The target was an EF-hand domain-containing protein from a teleost fish, or possibly one domain of it. Its binding site was largely helical, with nonpolar side chains set among polar and charged ones and loops at the margins. The binder was an antibody Fv. All structures and binding effects described here were computed, not measured.

Target sequence: MEAAIKTIVDVYLKSSGGKDSLSAGAFQKLVKKQLHNIMTDTDSSKAIKDMRQGLDDNQDGKVSFPEFMTLIGYLSTSLSEQRAKEANPAETPEAGDGAAGDQEAT

Starting Fv: VH: QVQLQESGGDLVKPGGSLRLSCAASGFTIYVYPMNWVRQAPGKGLEWLSSISLLLGTTNYADSVKGRFTISRDNAKNSLYLQMNSLRAEDTAVYYCARAKLRVGGHSFLDYWGQGTLVTVSS VL: QSALTQPPSASGSPGQSVTISCTGTSSDVGELDGLSWYQQHPGKAPKLMIYEVSKRPSGVPDRFSGSKSGNTASLTVSGLQAEDEADYFCSSAGPNFTFVFGGGTKLTVL

Folding the sequences together gives this model.
């Protein structure tokens, strides 16, 4: 766990140039590099801009470390829920009884 | 400017099905958590369902779990609610709403649609 | 039963102040640090009035204010106007992208 926390902090500080906030350009580069497997469309500058604006509590066009950690918290919550559903197959539909023929006339 | 427009509300019989749509404009739907909330005539607001930003993890109120399905189409910038096995108590105005991400998880619903009426009656 | 409890009604005369309470009844809503308030006129969608206890979105008049003490949040409407007659709902975010609403308070301007 400690190594993961250090990695998150190091990625943020490297992207911010050691400053206390990420510029719009730095945030976009970070998302494209680090979150591309989670993003549906990492090449969409509009989607990344909208996400940054949604995190920007003080409307200064930048992303503070607390605002960045808000994104990480929401993503972690979503991933935790997905993994809980995969570990509990009773909540996930199994391959149903495919013996029921689909004789659909319309 | 941010807008949400629901559609698909109708009169249906008990046991029937209906699909609601919510068209989003002025923002990218999949980078915000999206919600359905309903209000029965003369009653309060009831949260029904959410779909998370990006990963699309879904949650449901117990009252609709197993009967309702939230989904989104990122290409159409639209949110959906598939409602099956409808009951008279599902009669309500249905709203879609956008959640704002906040430090500490103090989220709130900053934009709402105008609502669409669903009536479940014999 | 809602985890947030509101009085069913409140009233005041024009120019006076009215306070609407919202009390958390479960540990899940705890200290209400993220509590929000919504105004709803008849036949209209809810509108966000207050977030994070006391913050106003742009365009909400400063005569609307919020506070909390312990597990009770309060919405105060000062300088009461006829247009303030509406239903008011408190809300808190729950776990896993969920929300809970109070039962609502009908504010009447006398």
């Amino acid at each position: 766990m400690e190594a993961a926390i250090k990695t998150i902090v190091d990625v943020y500080l490297k992207s911010s140039g050691g400053k206390d906030s990420l510029s719009a350009g730095a945030f976009q580069k970070l998302v494209k590099k680090q979150l591309h497997n989670i993003m549906t469309d990492t090449d969409s500058s509009k989607a990344i801009k909208d996400m940054r604006q949604g995190l920007d509590d003080n409307q200064d066009g930048k992303v503070s470390f607390p605002e960045f950690m808000t994104l990480i918290g929401y993503l972690s919550t979503s991933l935790s829920e997905q993994r809980a559903k995969e570990a509990n197959p009773a909540e996930t539909p199994e391959a149903g009884d495919g013996a029921a023929g689909d004789q659909e006339a319309t | 400017q941010v807008q949400l427009q629901e559609s698909g509300g109708d009169l249906v019989k008990p046991g029937g099905s209906l699909r609601l749509s919510c068209a989003a404009s002025g923002f990218t739907i999949y980078v915000y958590p999206m919600n359905w909330v309903r209000q029965a005539p003369g009653k309060g607001l009831e949260w029904l369902s959410s779909i998370s930003l990006l990963l699309g993890t879904t949650n449901y109120a117990d009252s609709v779990k197993g009967r309702f399905t939230i989904s989104r189409d990122n290409a159409k910038n639209s949110l959906y609610l598939q409602m099956n096995s409808l009951r008279a108590e599902d009669t309500a105005v249905y709203y879609c709403a956008r959640a704002k991400l906040r430090v500490g998880g103090h989220s709130f619903l900053d934009y709402w649609g105008q609502g669409t009426l669903v009536t479940v009656s014999s | 039963q809602s985890a947030l409890t509101q009085p069913p009604s409140a009233s005041g005369s024009p120019g006076q102040s009215v306070t609407i309470s919202c009390t958390g009844t479960s540990s899940d809503v705890g200290e209400l640090d993220g509590l929000s308030w919504y105004q709803q006129h008849p036949g209209k969608a809810p509108k966000l009035m207050i977030y994070e206890v006391s913050k106003r979105p742009s365009g909400v008049p400063d005569r609307f204010s919020g506070s909390k003490s312990g597990n009770t949040a309060s919405l105060t409407v000062s300088g009461l106007q006829a247009e303030d007659e509406a239903d008011y709902f408190c809300s808190s975010a729950g776990p896993n992208f969920t929300f809970v609403f109070g039962g609502g308070t009908k504010l009447t301007v006398l």

Residues are numbered sequentially along each chain, not by an antibody scheme. Binder residues carry the prefix VH or VL, and all others belong to the target.

The first mutant combined VH L55G with VL N96D. VH L55, in CDR-H2, had packed against I38, S78 and L79, while VL N96, in CDR-L3, had hydrogen-bonded to E81. The pair was computed to be strongly unfavorable, and no reliable binding mode emerged. Glycine probably left a nonpolar patch uncovered, and aspartate may have repelled E81.

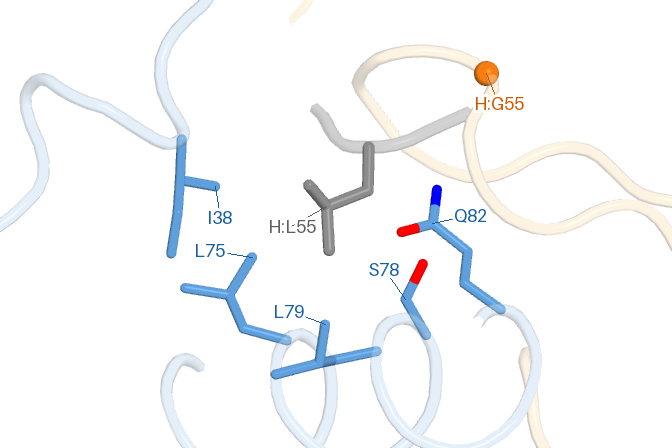
VH L55G overlaid on the earlier pose near I38, S78 and L79, with the old side chain gray, the new one orange and target residues blue. Only one of the repeated predictions is pictured each time, with dashes for its possible hydrogen bonds; the discussion ignores those that don't recur across predictions.

VL N96D was next paired with VH Y32I, which removed a CDR-H1 tyrosine that lay against G54 and hydrogen-bonded to the D50 backbone. This mutant ranked lower than the starting design. Neither new residue held a steady contact, and the Fv shifted, bringing VH V103 against E67 but loosening its hold on S78. Lost hydrogen bonds and like charges near E81 were plausible causes.

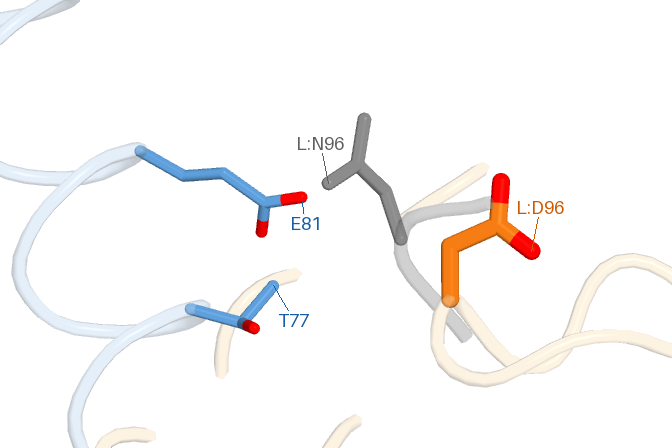
VL N96D beside T77 and E81.

Another mutant carried VH L101M, VH F108Y and VL N96Y. In CDR-H3, VH L101 had packed against L55 and Y74, whereas VH F108 had no steady partner; VL N96 had engaged E81. Predicted binding was essentially unchanged. Methionine kept the leucine's partners, VH Y108 stayed unengaged, and VH P33 reached Y74. VL Y96 rested on T77 and E81, perhaps making up for the lost hydrogen bond.

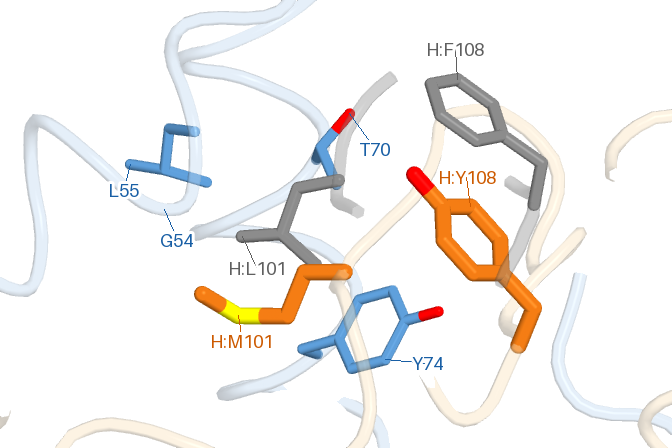
VH L101M and VH F108Y, shown with L55, T70 and Y74.

VH Y30F, at a tyrosine touching D41 and A47, was then combined with VH L55G and VL N96Y, at the contacts with the I38 patch and E81. The mutant was predicted to bind far more weakly and could not be placed with confidence. Since VL N96Y had been tolerated, suspicion fell on the glycine again, or on the missing hydroxyl at VH 30.

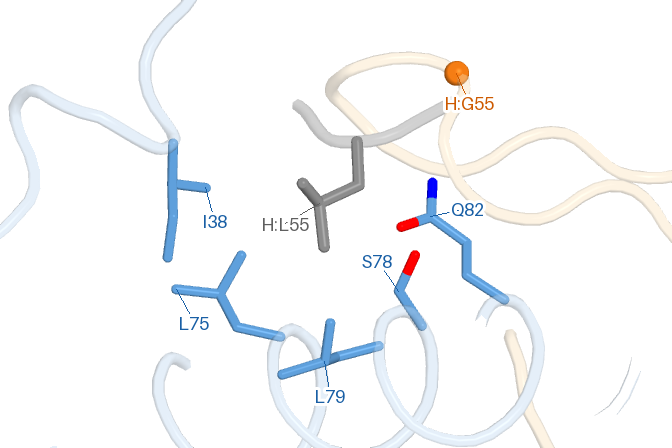
VH L55G superimposed on the earlier pose, near I38, L75 and L79.

VH Y30L, VH R102G and VH V103E altered both ends of the site. The tyrosine had touched D41 and A47, the arginine had formed a salt bridge with D57, and the valine had packed on P66 while its backbone hydrogen-bonded to T70. Together they were predicted to impair binding severely, leaving no dependable pose. Removing a positive charge and adding a negative one near D57 was a likely contributor.

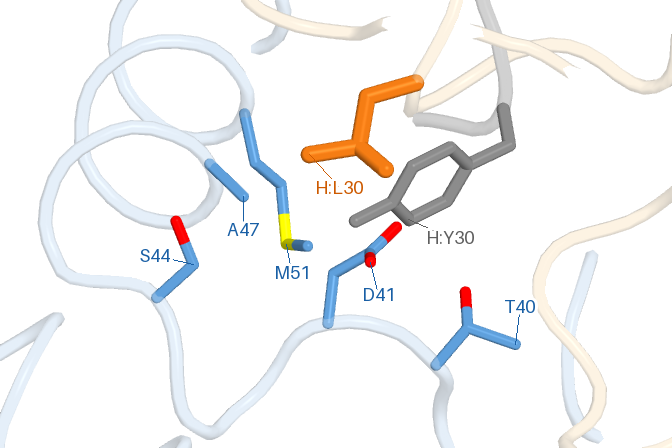
VH Y30L near T40, D41 and A47.

VH L101M and VL N96Y were then tested without VH F108Y, again changing the contacts with L55, Y74 and E81. The mutant ranked about level with the starting design, which remained the current lead. Its contacts matched those of the related triple mutant, suggesting that the hydroxyl at VH 108 had mattered little.

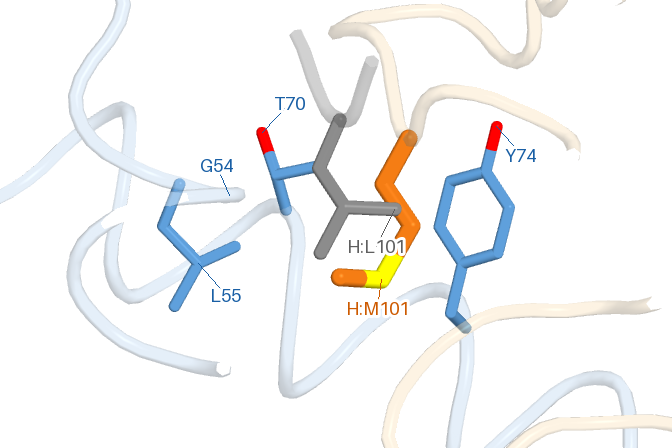
VH L101M among G54, L55, T70 and Y74.

The next mutant joined VH L55I and VH V103R to VH L101M. The original residues had touched I38, S78 and L79; P66 and T70; and L55 and Y74, respectively. It was predicted to bind more tightly and became the current lead. In a shifted pose, isoleucine added L75 to the leucine's partners, methionine kept its contacts, and VH P33 met Y74, while arginine only grazed P66 and T70. The branched isoleucine may have fitted the nonpolar patch better, although its effect was not isolated.

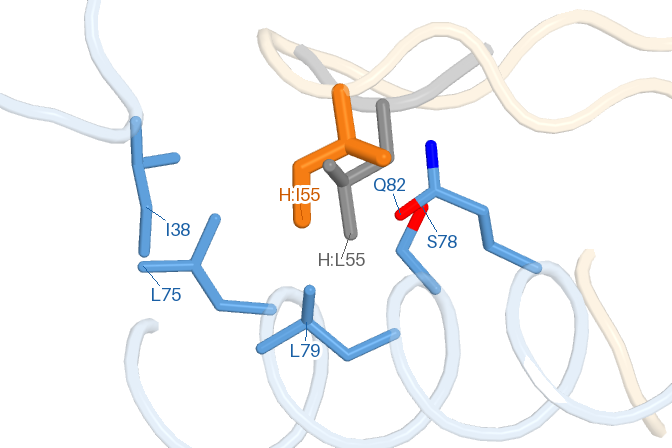
VH L55I with I38, L75, S78 and L79.

On this background, VH Y32N and VH P33N replaced the tyrosine that engaged D50 and G54 and the proline that touched Y74. The double replacement was computed to be favorable and was carried forward. VH N32 had no steady contact and VH N33 still packed on Y74, but the pose moved and VH Y30 gained a hydrogen bond to the I38 backbone. Removing the proline may have let CDR-H1 settle differently. The tyrosine's contacts were apparently dispensable here, so their loss need not have explained the earlier VH Y32I result.

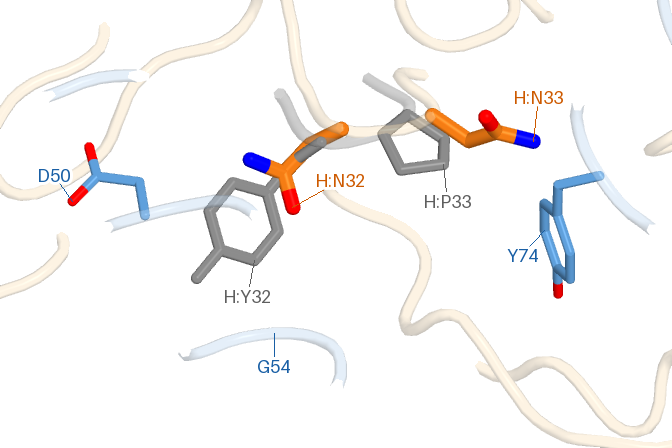
VH Y32N and VH P33N, shown with D50, G54 and Y74.

Two CDR-H2 replacements followed, VH L54F and VH T58Q. The leucine had packed against I38, M39 and L75, and the threonine had hydrogen-bonded to K85 through both backbone and side chain. This mutant ranked far below the current lead. Phenylalanine reached M51 but lost I38, glutamine kept only the backbone bond, and VH Y30 traded its bond to I38 for contact with D41. A rigid ring may have been awkward here, though the weakened link to K85 could also have contributed.

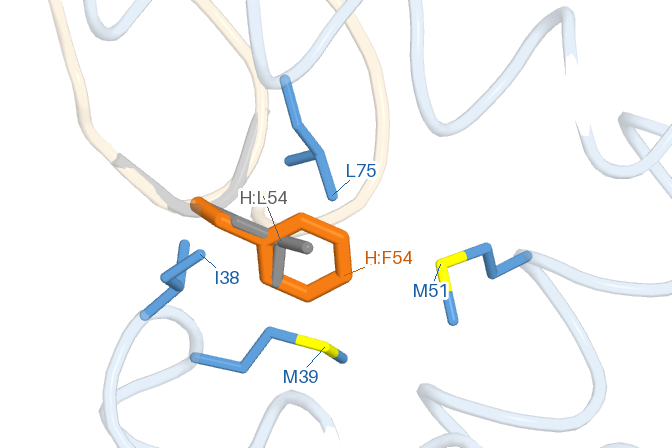
VH L54F among I38, M39, M51 and L75.

VH Y30F was then paired with VH V31N. The tyrosine had hydrogen-bonded to the I38 backbone and touched M39, while the valine had rested on A47, D50 and M51. The pair was predicted to impair binding greatly, and no credible complex was obtained. Phenylalanine lacked a hydrogen-bonding hydroxyl, and asparagine probably suited the nonpolar A47 and M51 poorly.

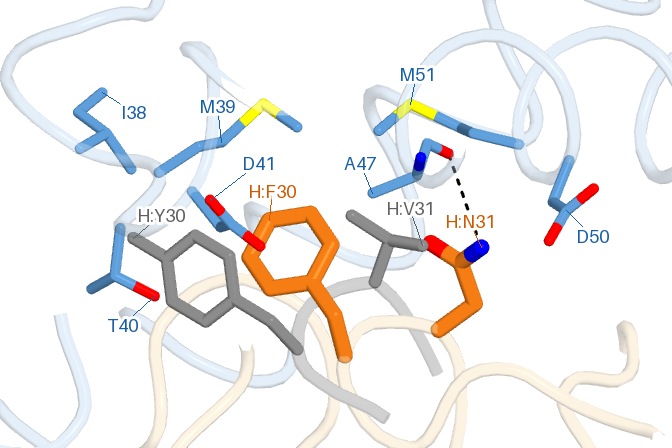
VH Y30F and VH V31N near I38, M39, A47 and M51.

A further mutant comprised VH F27K, VH V31I and VH L54W. VH F27 had only brushed D50, VH V31 had covered A47, D50 and M51, and VH L54 had met I38, M39 and L75. Computed binding was much weaker, with no settled pose. Larger side chains on either side of M51 may have crowded the interface, and lysine may have disturbed the loop's own packing.

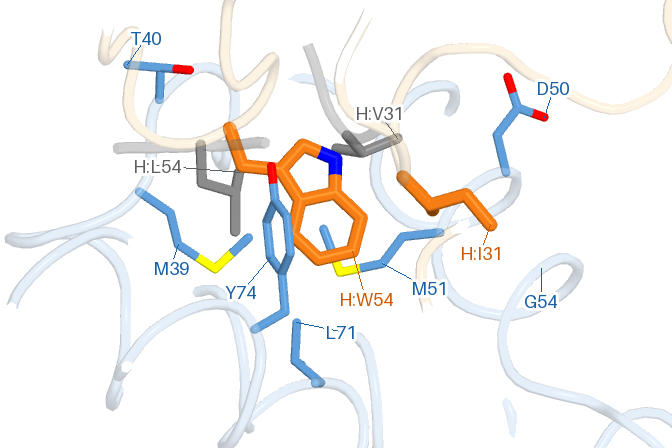
VH L54W and VH V31I around M39, D50, M51 and L71.

VH I55R and VH R102W came next. The isoleucine had packed on L75, S78 and L79, and the arginine had paired with D57 while its backbone hydrogen-bonded to Y74. These replacements were computed to be highly unfavorable, and the Fv found no convincing position. Either was a plausible cause, since one put a charge against leucines and the other removed a salt bridge.

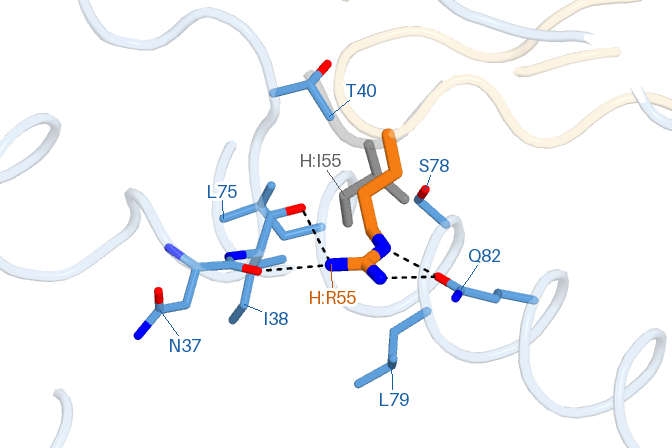
VH I55R facing L75, S78 and L79.

VH F27W and VH L54E changed the peripheral phenylalanine near D50 and the leucine against I38, M39 and L75. The mutant ranked higher and took over as the current lead. Glutamate packed along M39, M51 and L75 and hydrogen-bonded to both the backbone and side chain of T40, whereas tryptophan merely skimmed K46 and D50. As the pose shifted, VH M101 gained T70 and L71, and VH Y30 gave up its I38 bond and met A47. Glutamate's flexible stem and polar tip probably suited this boundary between nonpolar and polar surface, although the two replacements were not separated.

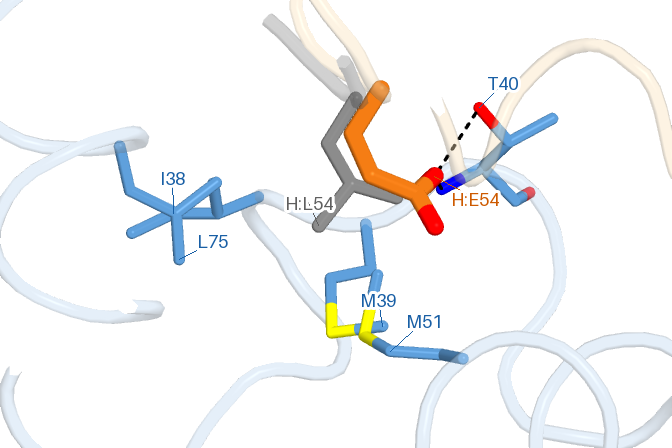
VH L54E with M39, T40, M51 and L75.

VH Y30F was now combined with VH S52T. The tyrosine had packed on T40 and A47, and the serine had hydrogen-bonded to S78. Despite the conservative chemistry, the mutant was predicted to bind far more weakly and gave no trustworthy pose. Threonine's extra methyl may have crowded S78, but the contacts did not clearly explain so large an effect.

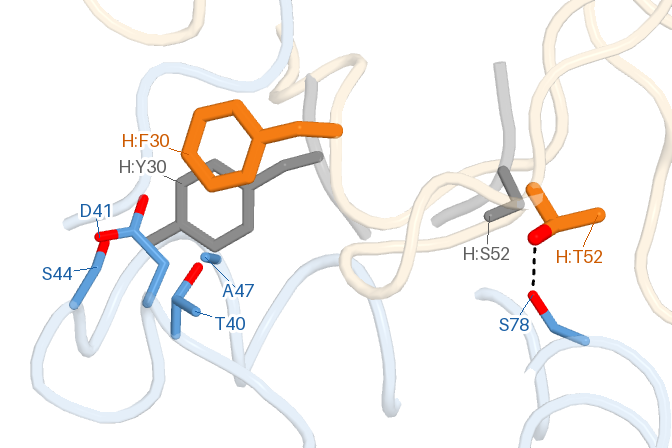
VH Y30F and VH S52T, shown with T40, A47 and S78.

In CDR-H3, VH K100S and VH M101V replaced a lysine hydrogen-bonded to the G54 backbone and a methionine lying against L55, T70, L71 and Y74. The mutant ranked much lower, without a well-defined binding mode. Both new side chains were probably too short to reach the same partners.

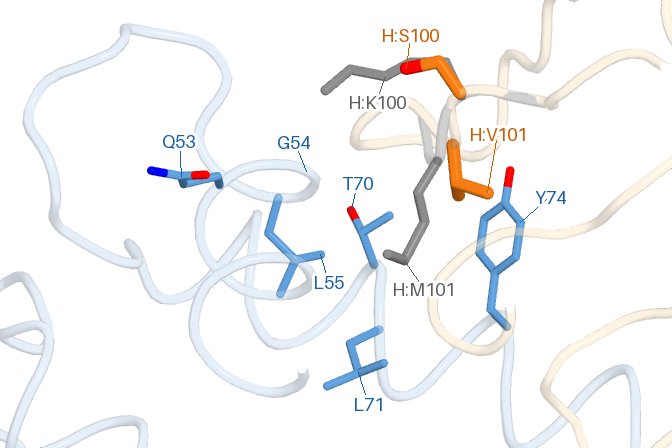
VH M101V and VH K100S laid onto the earlier pose, near G54, L55, L71 and Y74.

VH Y30L, VH V31N and VL N96R were also tested together. The old residues had touched T40 and A47; A47, D50 and M51; and E81, respectively. The combination was predicted to impair binding heavily, and its placement was uncertain. Any attraction between arginine and E81 was presumably outweighed by poorer CDR-H1 packing.

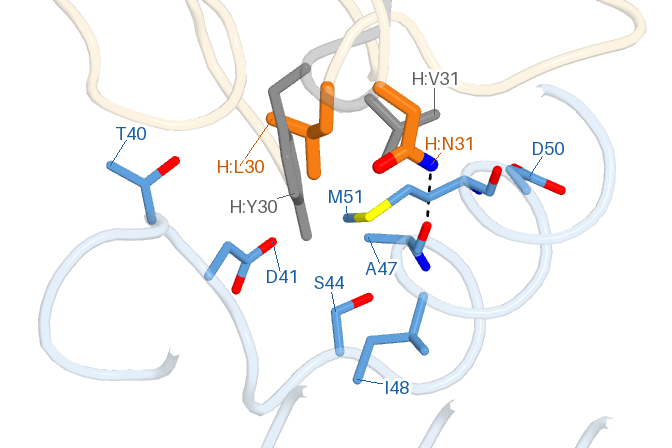
VH Y30L and VH V31N near T40, A47, D50 and M51.

The best design overall thus carried VH F27W, Y32N, P33N, L54E, L55I, L101M and V103R, with VL unchanged. It ranked far above the starting design, and its interface was modelled with confidence.

Final Fv: VH: QVQLQESGGDLVKPGGSLRLSCAASGWTIYVNNMNWVRQAPGKGLEWLSSISLEIGTTNYADSVKGRFTISRDNAKNSLYLQMNSLRAEDTAVYYCARAKMRRGGHSFLDYWGQGTLVTVSS VL: QSALTQPPSASGSPGQSVTISCTGTSSDVGELDGLSWYQQHPGKAPKLMIYEVSKRPSGVPDRFSGSKSGNTASLTVSGLQAEDEADYFCSSAGPNFTFVFGGGTKLTVL

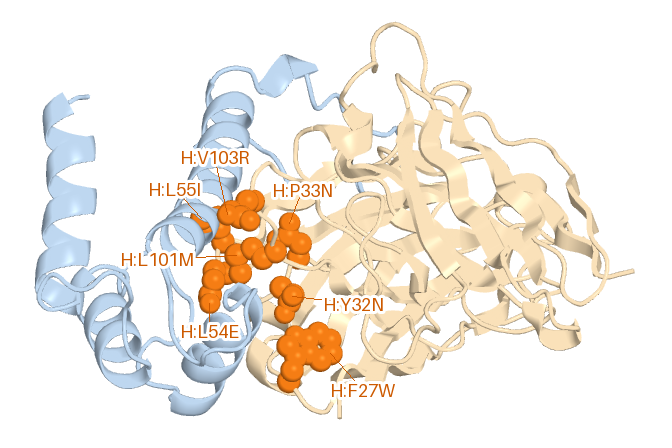
The final complex, with the target pale blue, the binder pale orange and the replaced side chains as orange spheres.

For this target, the predictions favored nonpolar packing bordered by specific polar contacts. The preferred core had a branched aliphatic residue at VH 55 against I38, L75 and L79, methionine or leucine at VH 101 against L55 and Y74, and valine at VH 31 over A47 and M51, with VL F97 also resting on Y74. At VH 54, they favored a flexible glutamate able to lie along M39 and bond to T40. The best design also kept tyrosine at VH 30, VH T28 bonded to D50, VH S52 and VH T57 to S78, VH T58 to K85, VH K100 to G54 and VH R102 paired with D57.

The predictions argued against glycine or arginine at VH 55, aromatic rings at VH 54, asparagine at VH 31, shortened side chains at VH 100 and 101, aspartate facing E81, and loss of VH Y30 or VH R102. Because every mutant carried more than one replacement, these preferences were inferences from combinations.